# Nanobody design against a Rufibacter carboxypeptidase regulatory-like domain-containing protein

Target sequence, possibly a single domain of the protein: MKPRYQFIFITSLLFLTSCDCYQRVQGKVVDLKSGLPLENVSVSNPVKENSKTETDSLGQFELAGISGGFSCPPMSVVVEKAGFKRLETSIPAGGFQVIKLEKSE

Starting nanobody, numbered sequentially along the chain: QVQLQESGGGLVQAGGSLRLSCAASGRTFSSNVLGWFRQAPGKEREFVAAINTIDGLTYDADSVKGRFAISRDNAKNTVYLQMNSLKPEDTAVYYCAAFIWDEDEPGEAFEDYWGQGTQVTVSS

Folding the sequences together gives this model.
């Protein structure tokens, strides 16, 4: 008879690695033209209902969440501020990214 | 690398004036902005004013509009913040900042540099 506990542990490890992933991303939002930091920019993960933050006075943000996918994928983020074009992008888990927003015309 | 040196801070009475200077040294960049931020005790650092060193466009925070003026001396790579009609609420450490990017460099050639700060204290 095969070792049931060893076989079960291998299967459970595969489920754990494929189901849970802690995503933490950081970044800075700046005006595309001026390079100046943008305060009070909404940064949200569109696939997680309570995953939202706003940039501080230096344009900085941090967003964390738990992904239900395979290995830690990049976090999808939607970046919005009144008077600017909406931007959707992704940030590698554990990564830092400068996001450049373009003003609406 | 960019080095920023602030000067001109001090103690001044309400309604008075000060001029801050920031000397920038280091390599030349194709696009950059020099400016001023300030931080009062217990508050986040906030934007005050900035100037684009290529096109000369200036940017001012609403809180200082009409009272502060940013300018630069092209020959010295120096920016100035003229602060008029000072209020006790303007009391803060003022930081010079440089925001530098190279549109021709792939992979996030955006950097920010900060001076050590200069104290401005406005007494009532």
């Amino acid at each position: 008879m095969k070792p049931r506990y060893q076989f079960i542990f291998i299967t459970s490890l595969l489920f754990l690695t494929s189901c849970d992933c802690y995503q933490r991303v950081q970044g800075k939002v700046v005006d595309l033209k001026s390079g100046l930091p943008l305060e009070n920019v909404s940064v949200s993960n569109p696939v997680k209902e309570n995953s939202k933050t706003e940039t501080d006075s230096l344009g900085q943000f941090e967003l964390a969440g738990i992904s239900g996918g395979f290995s830690c994928p990049p976090m999808s983020v939607v970046v919005e501020k009144a008077g600017f074009k909406r931007l959707e992008t992704s940030i590698p888990a554990g990564g830092f990214q400068v996001i450049k927003l373009e003003k609406s015309e | 690398q960019v080095q920023l040196q602030e000067s001109g801070g001090g103690l001044v009475q309400a309604g008075g004036s000060l001029r801050l200077s920031c000397a920038a040294s280091g390599r030349t960049f194709s696009s950059n902005v020099l400016g001023w931020f300030r931080q009062a005790p217990g508050k986040e650092r906030e934007f005050v004013a900035a100037i684009n060193t290529i096109d000369g466009l200036t940017y001012d925070a609403d809180s200082v509009k009409g009272r502060f003026a940013i300018s630069r001396d092209n020959a010295k790579n120096t920016v100035y913040l003229q602060m008029n009609s000072l209020k006790p609420e303007d009391t803060a450490v003022y930081y010079c900042a440089a925001f530098i990017w190279d549109e021709d460099e792939p992979g996030e050639a955006f950097e920010d540099y900060w001076g050590q700060g200069t104290q401005v204290t406005v007494s009532s």

All structures and outcomes here are computed predictions, and none has been checked by experiment.

## CDR3 at target K28, L36 and P37

Round 1 mutates D to N at position 112 of the binder's CDR3, where the aspartate forms a salt bridge with target K28, a strand residue. Predicted affinity goes down relative to the starting design, which remains the running best. The variant has no reliable pose, so its contacts are unknown. Asparagine is nearly the same size as aspartate but neutral, which suggests that the charge matters opposite this lysine.

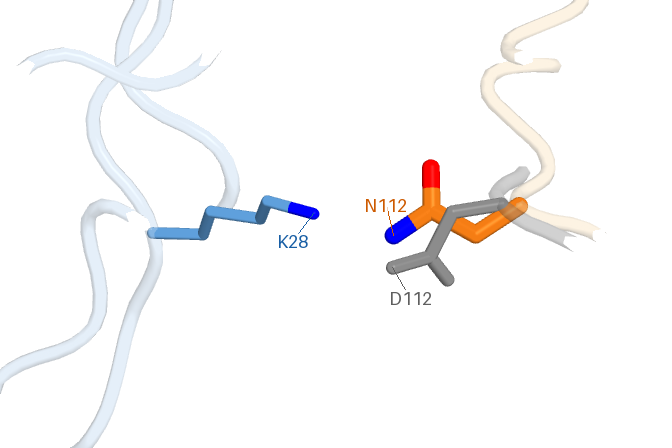
D to N at position 112 near target K28, with the variant laid onto the earlier pose, the old side chain gray, the new one orange and target residues blue. Throughout, dashed lines are the polar contacts of just the one model drawn; the discussion ignores those that don't recur across predictions.

Round 2 tries D to W at position 112, replacing the same partner of target K28 with a large aromatic residue. Modelled affinity for the target is reduced after this mutation. No dependable placement emerges. Tryptophan can lie against a lysine side chain, but that apparently does not make up for the salt bridge.

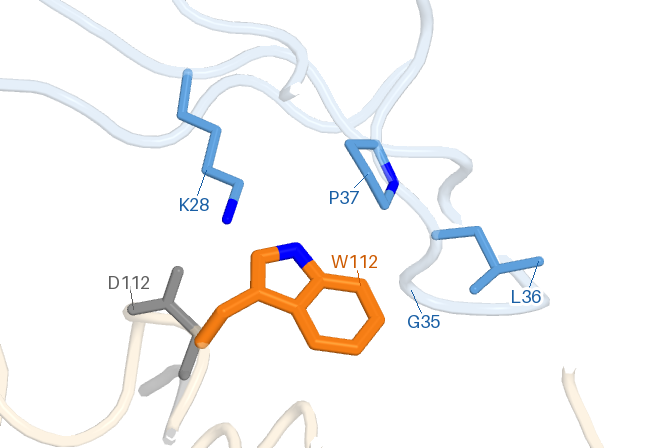
D to W at position 112, laid onto the earlier pose, with target K28, G35, L36 and P37.

Round 3 changes F to I at position 99 in CDR3. The phenylalanine rests against L36 and P37 in a target loop. The prediction is a regression from the running best, and the binder's position becomes uncertain. Isoleucine is also hydrophobic, so a plausible reading is that its shorter, branched shape covers these residues less well than a flat ring.

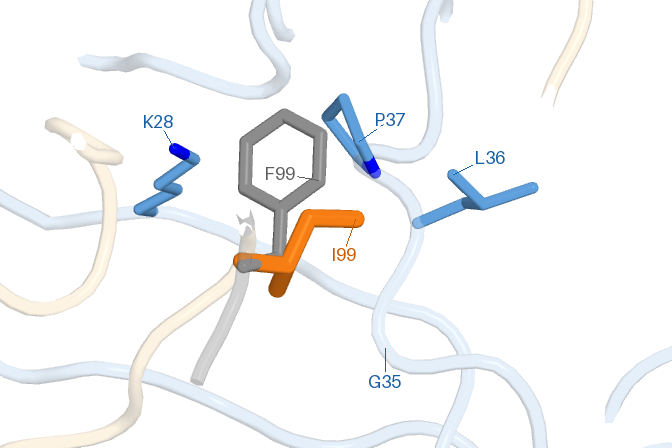
F to I at position 99, laid onto the earlier pose, with target K28, G35, L36 and P37.

Round 4 makes F to W at position 99, enlarging the ring that meets target L36 and P37. The change seems to hurt predicted binding. It yields no trustworthy arrangement of the two chains. With both a smaller and a larger hydrophobic residue faring worse, this spot may need a close match in shape.

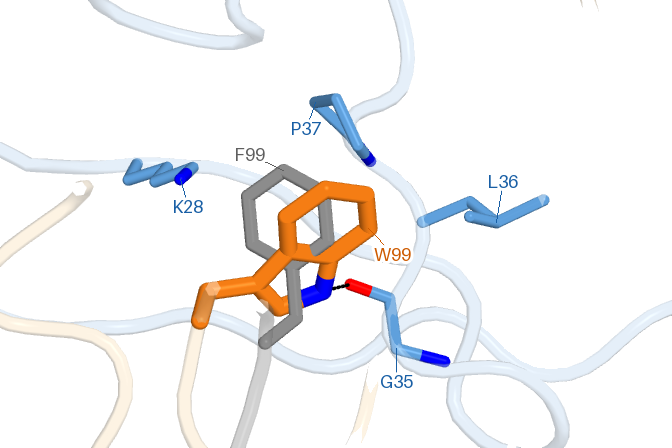
F to W at position 99, with target K28, G35, L36 and P37.

## CDR2 and CDR3 around the target's S34 to P37 stretch

Round 5 mutates Y to F at position 59 in CDR2, where the tyrosine lies against target S34 and L36. With this mutation, recognition of the target is predicted to deteriorate. The complex is too uncertain to read contacts from. Only the hydroxyl is removed, so it may contribute, although the tyrosine shows no hydrogen bond to the target that would explain this.

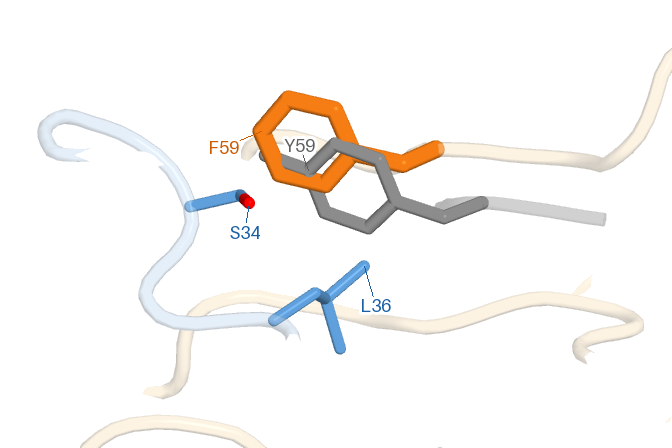
Y to F at position 59, with target S34 and L36.

Round 6 tries F to Y at position 99, adding a hydroxyl to the ring that covers target L36 and P37. For this variant, we'd expect binding to be weaker than the running best's. It settles into no clear pose. The hydroxyl may crowd the site or end up buried without a hydrogen-bond partner.

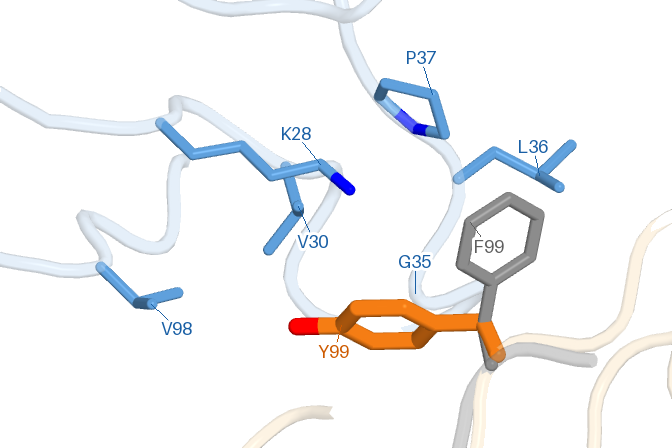
F to Y at position 99, with target K28, V30, G35, L36, P37 and V98.

Round 7 changes D to Y at position 112, the salt-bridge partner of target K28. Computed affinity falls, and the binder cannot be placed with confidence. Asparagine, tryptophan and tyrosine differ widely in size but all lack a negative charge, making the lost ion pair the simplest shared explanation.

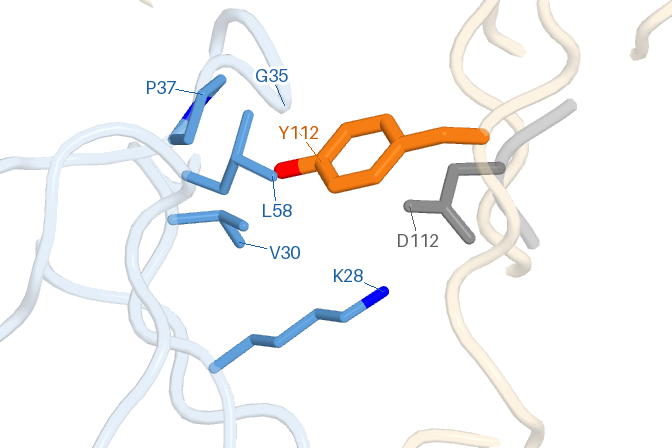
D to Y at position 112, with target K28, V30, G35, P37 and L58.

Round 8 makes Y to R at position 59, exchanging the ring on target S34 and L36 for a long, positive side chain. Affinity is predicted to be lower afterwards. The new contacts cannot be established. Arginine probably offers the leucine a poorer surface, and its charge may be unwelcome near a loop that also carries target K33.

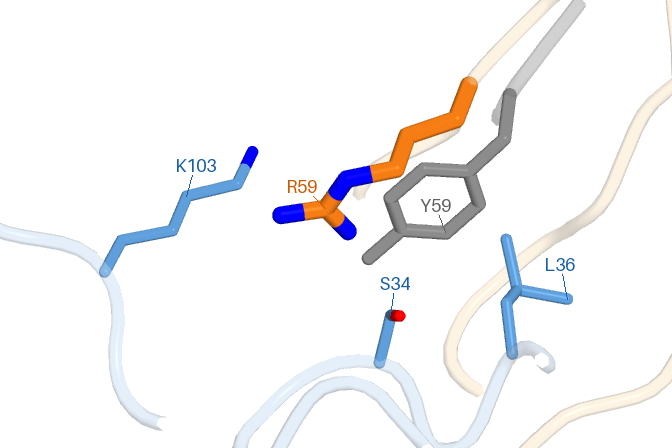
Y to R at position 59, with target S34, L36 and K103.

Round 9 combines Y to D at position 59 with F to P at position 110. The tyrosine touches target S34 and L36, while the CDR3 phenylalanine sits on the target's strand residues V30 and V98. In the prediction, the pair is a step back from the running best, still the starting design. No credible pose results. Each mutation removes a ring from a hydrophobic contact, and proline also restricts the backbone, but their effects cannot be separated.

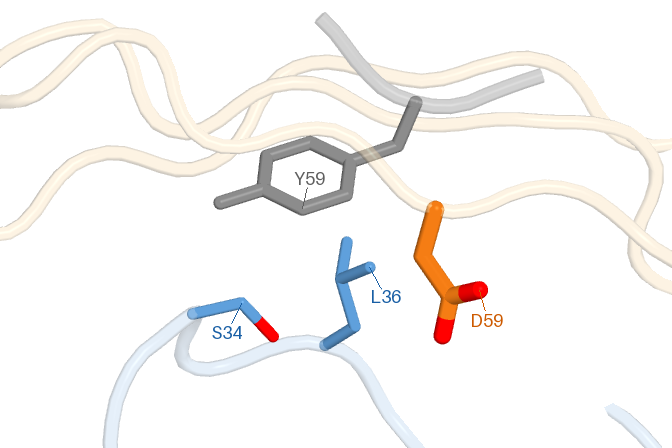
Y to D at position 59, with target S34 and L36.

## Along the target loop from L32 to P37

Round 10 mutates E to P at position 103, a CDR3 residue with no consistent target contact. The change appears to help predicted binding, and it is carried forward in the new running best. The proline only grazes target L32, which hardly explains the gain. It may stiffen CDR3 in a useful shape, or replacing a charged residue near the leucine may help.

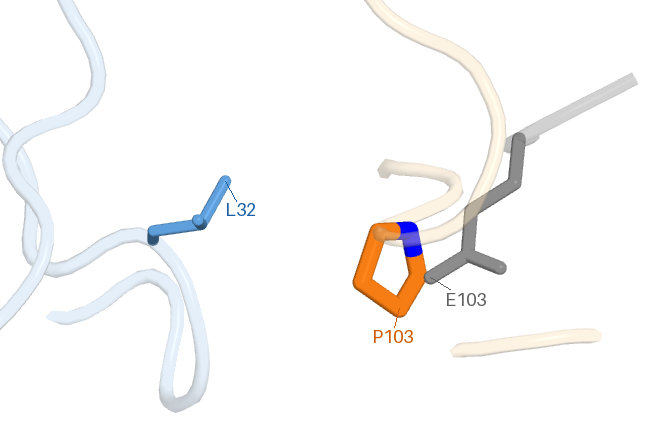
E to P at position 103 near target L32, with the old binder laid onto the new pose.

Round 11 makes F to Y at position 99, now in the binder carrying P103. The phenylalanine still contacts target L36 and P37. Recognition of the target is expected to deteriorate sharply, and the model finds no convincing way to seat the binder. The hydroxyl is disfavored in both backgrounds, supporting the idea of a snug, nonpolar site.

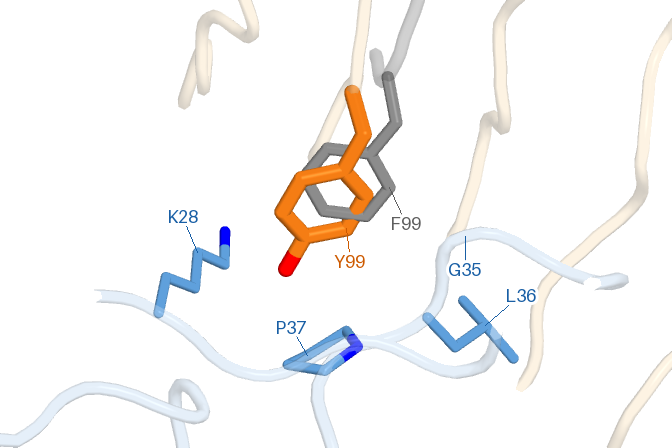
F to Y at position 99 in the P103 binder, with target K28, G35, L36 and P37.

Round 12 changes W to D at position 101 in CDR3, where the tryptophan lies over target S34 and G35. We'd expect this variant to bind more weakly than the running best. Its pose is unresolved. The cost could come from losing the ring's packing with nothing to compensate, or from putting a charge at this particular spot.

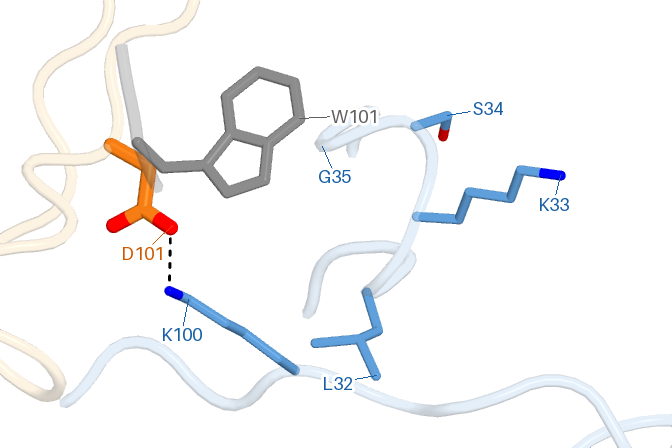
W to D at position 101, with target L32, K33, S34, G35 and K100.

Round 13 tries Y to H at position 59, setting a smaller, polar ring where tyrosine meets target S34 and L36. Predicted affinity drops, with no well-defined complex to inspect. Phenylalanine, arginine and histidine all fall short as single mutations, so the site may depend on tyrosine's particular combination of ring, reach and hydroxyl.

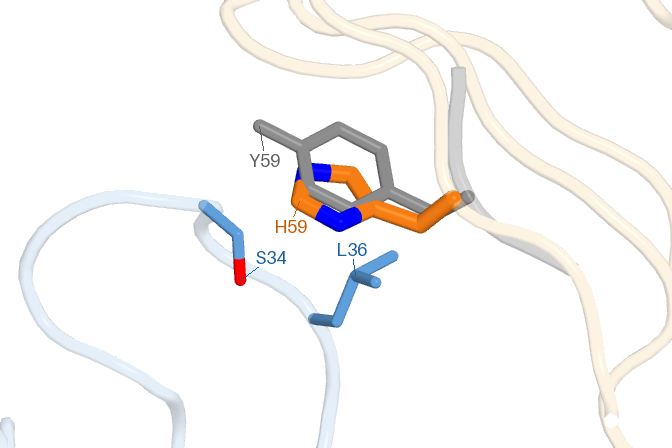
Y to H at position 59, with target S34 and L36.

Round 14 mutates A to S at position 50 in CDR2. The alanine makes only light contact with target L36. Modelled affinity is greatly reduced, and the docking becomes unreliable. So faint a contact does not obviously account for so large a loss. One possibility is that the hydroxyl disturbs the hydrophobic pocket that binder F47, Y59 and F99 help form around the leucine.

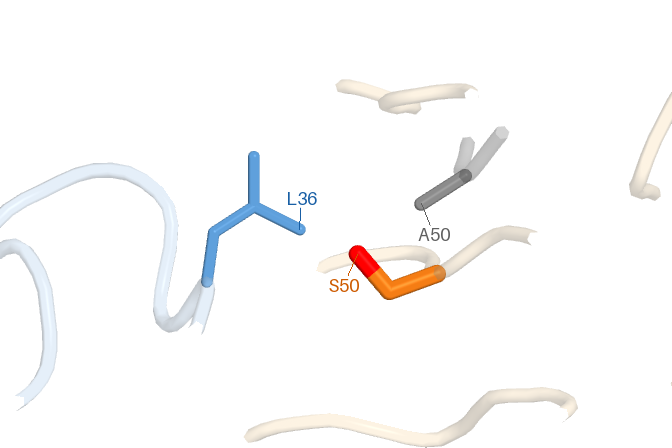
A to S at position 50, with target L36.

## CDR3 at target V30, V98 and K100

Round 15 makes F to Y at position 110. In the running best, this ring packs against target V30, G35 and V98. The prediction is an improvement, so Y110 joins P103 in the new running best. The tyrosine keeps those contacts, adds packing against target K28 and hydrogen-bonds to the backbone of target G35. The backbone of binder P106 also gains a hydrogen bond to target K100. The hydroxyl probably pays off here because it finds a polar partner while the ring stays on the valines.

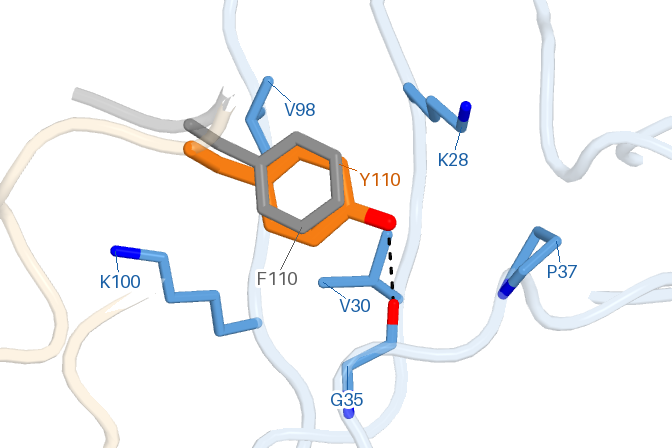
F to Y at position 110, with target K28, V30, G35, P37, V98 and K100.

Round 16 changes P to I at position 106. The proline touches target L32, and its backbone hydrogen-bonds to target K100. The mutation seems to do little to predicted binding, and the running best keeps its proline. The isoleucine makes no lasting target contact. Binder A109 gains a backbone hydrogen bond to target K100 as binder E108 loses one, suggesting that CDR3 has several roughly equivalent ways to hold this lysine.

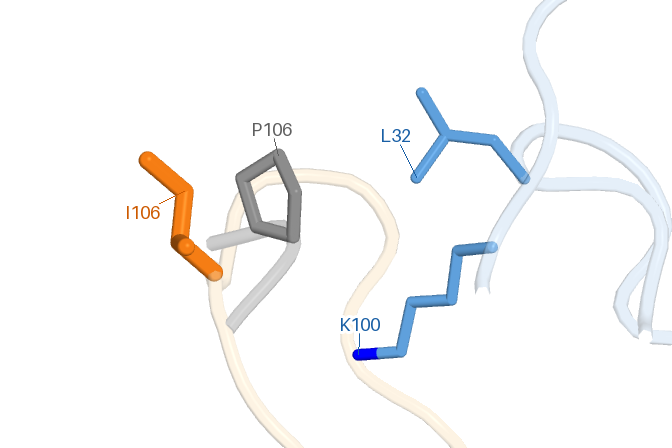
P to I at position 106, with target L32 and K100.

Round 17 pairs W to S at position 101 with A to D at position 109. The tryptophan hydrogen-bonds to the backbone of target L32 and covers target K33, S34 and G35, while the alanine just brushes target K100. With both mutations, recognition of the target is predicted to improve, and both enter the running best.

Binder S101 now hydrogen-bonds to target K100, and binder D109 forms a salt bridge with it. The backbone of binder D102 also bonds to that lysine, while the bond from binder E108 is lost. In CDR1, binder V33 comes to rest on target S34 and L36. Better polar pairing around the lysine plausibly outweighs the lost tryptophan contacts, though neither mutation can be credited alone. The ring at 101 therefore looks dispensable in this setting, despite the result with aspartate in round 12.

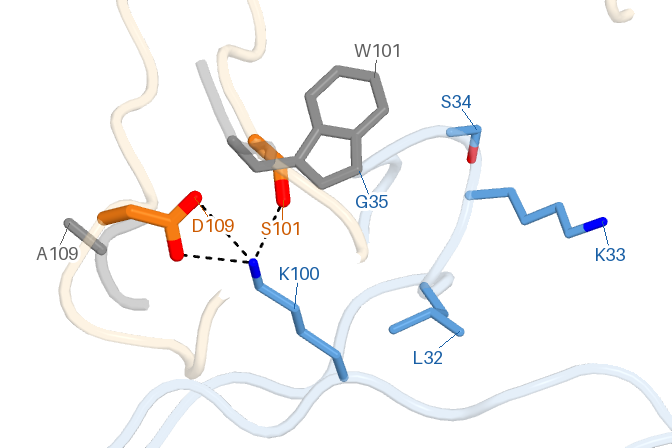
W to S at position 101 and A to D at position 109, with target L32, K33, S34, G35 and K100.

## What the target wants from a binder

The best design overall carries W to S at position 101, E to P at position 103, A to D at position 109 and F to Y at position 110. It is predicted to bind far better than the starting nanobody, with moderate confidence in the modelled interface.

Its sequence is: QVQLQESGGGLVQAGGSLRLSCAASGRTFSSNVLGWFRQAPGKEREFVAAINTIDGLTYDADSVKGRFAISRDNAKNTVYLQMNSLKPEDTAVYYCAAFISDPDEPGEDYEDYWGQGTQVTVSS

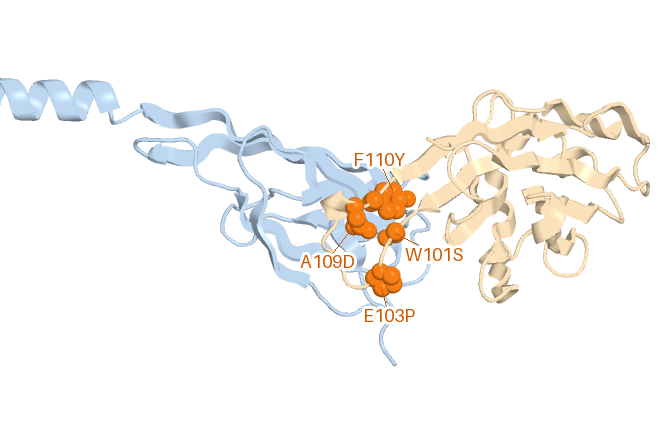
The whole final complex, with the target pale blue, the binder pale orange and side chains that differ from the start as orange spheres.

The predictions favor a closely fitted, largely hydrophobic surface around target L36 and P37. On the binder, this means phenylalanine at 99, tyrosine at 59 and alanine at 50, supported by V33, F37 and F47. Binder framework residues F37, R45 and W114 pack against target L58, and binder E44 and R45 hydrogen-bond to target S57, though no round tests these positions.

They also favor acidic partners for the target's strand lysines. Binder D112 pairs with target K28, and binder D109 pairs with target K100, the latter introduced together with a small polar serine at 101 and accompanied by hydrogen bonds from the CDR3 backbone. Tyrosine suits binder position 110, where it covers target V30 and V98 and bonds to the backbone of target G35. Proline is preferred to glutamate at 103, while 106 accepts proline or isoleucine.

The changes to avoid, according to the predictions, are neutralizing binder D112, reshaping F99, replacing Y59 and placing aspartate alone at 101. An added hydroxyl is favored at 110, where it has a modelled partner, and disfavored at 50 and 99, beside the target's L36.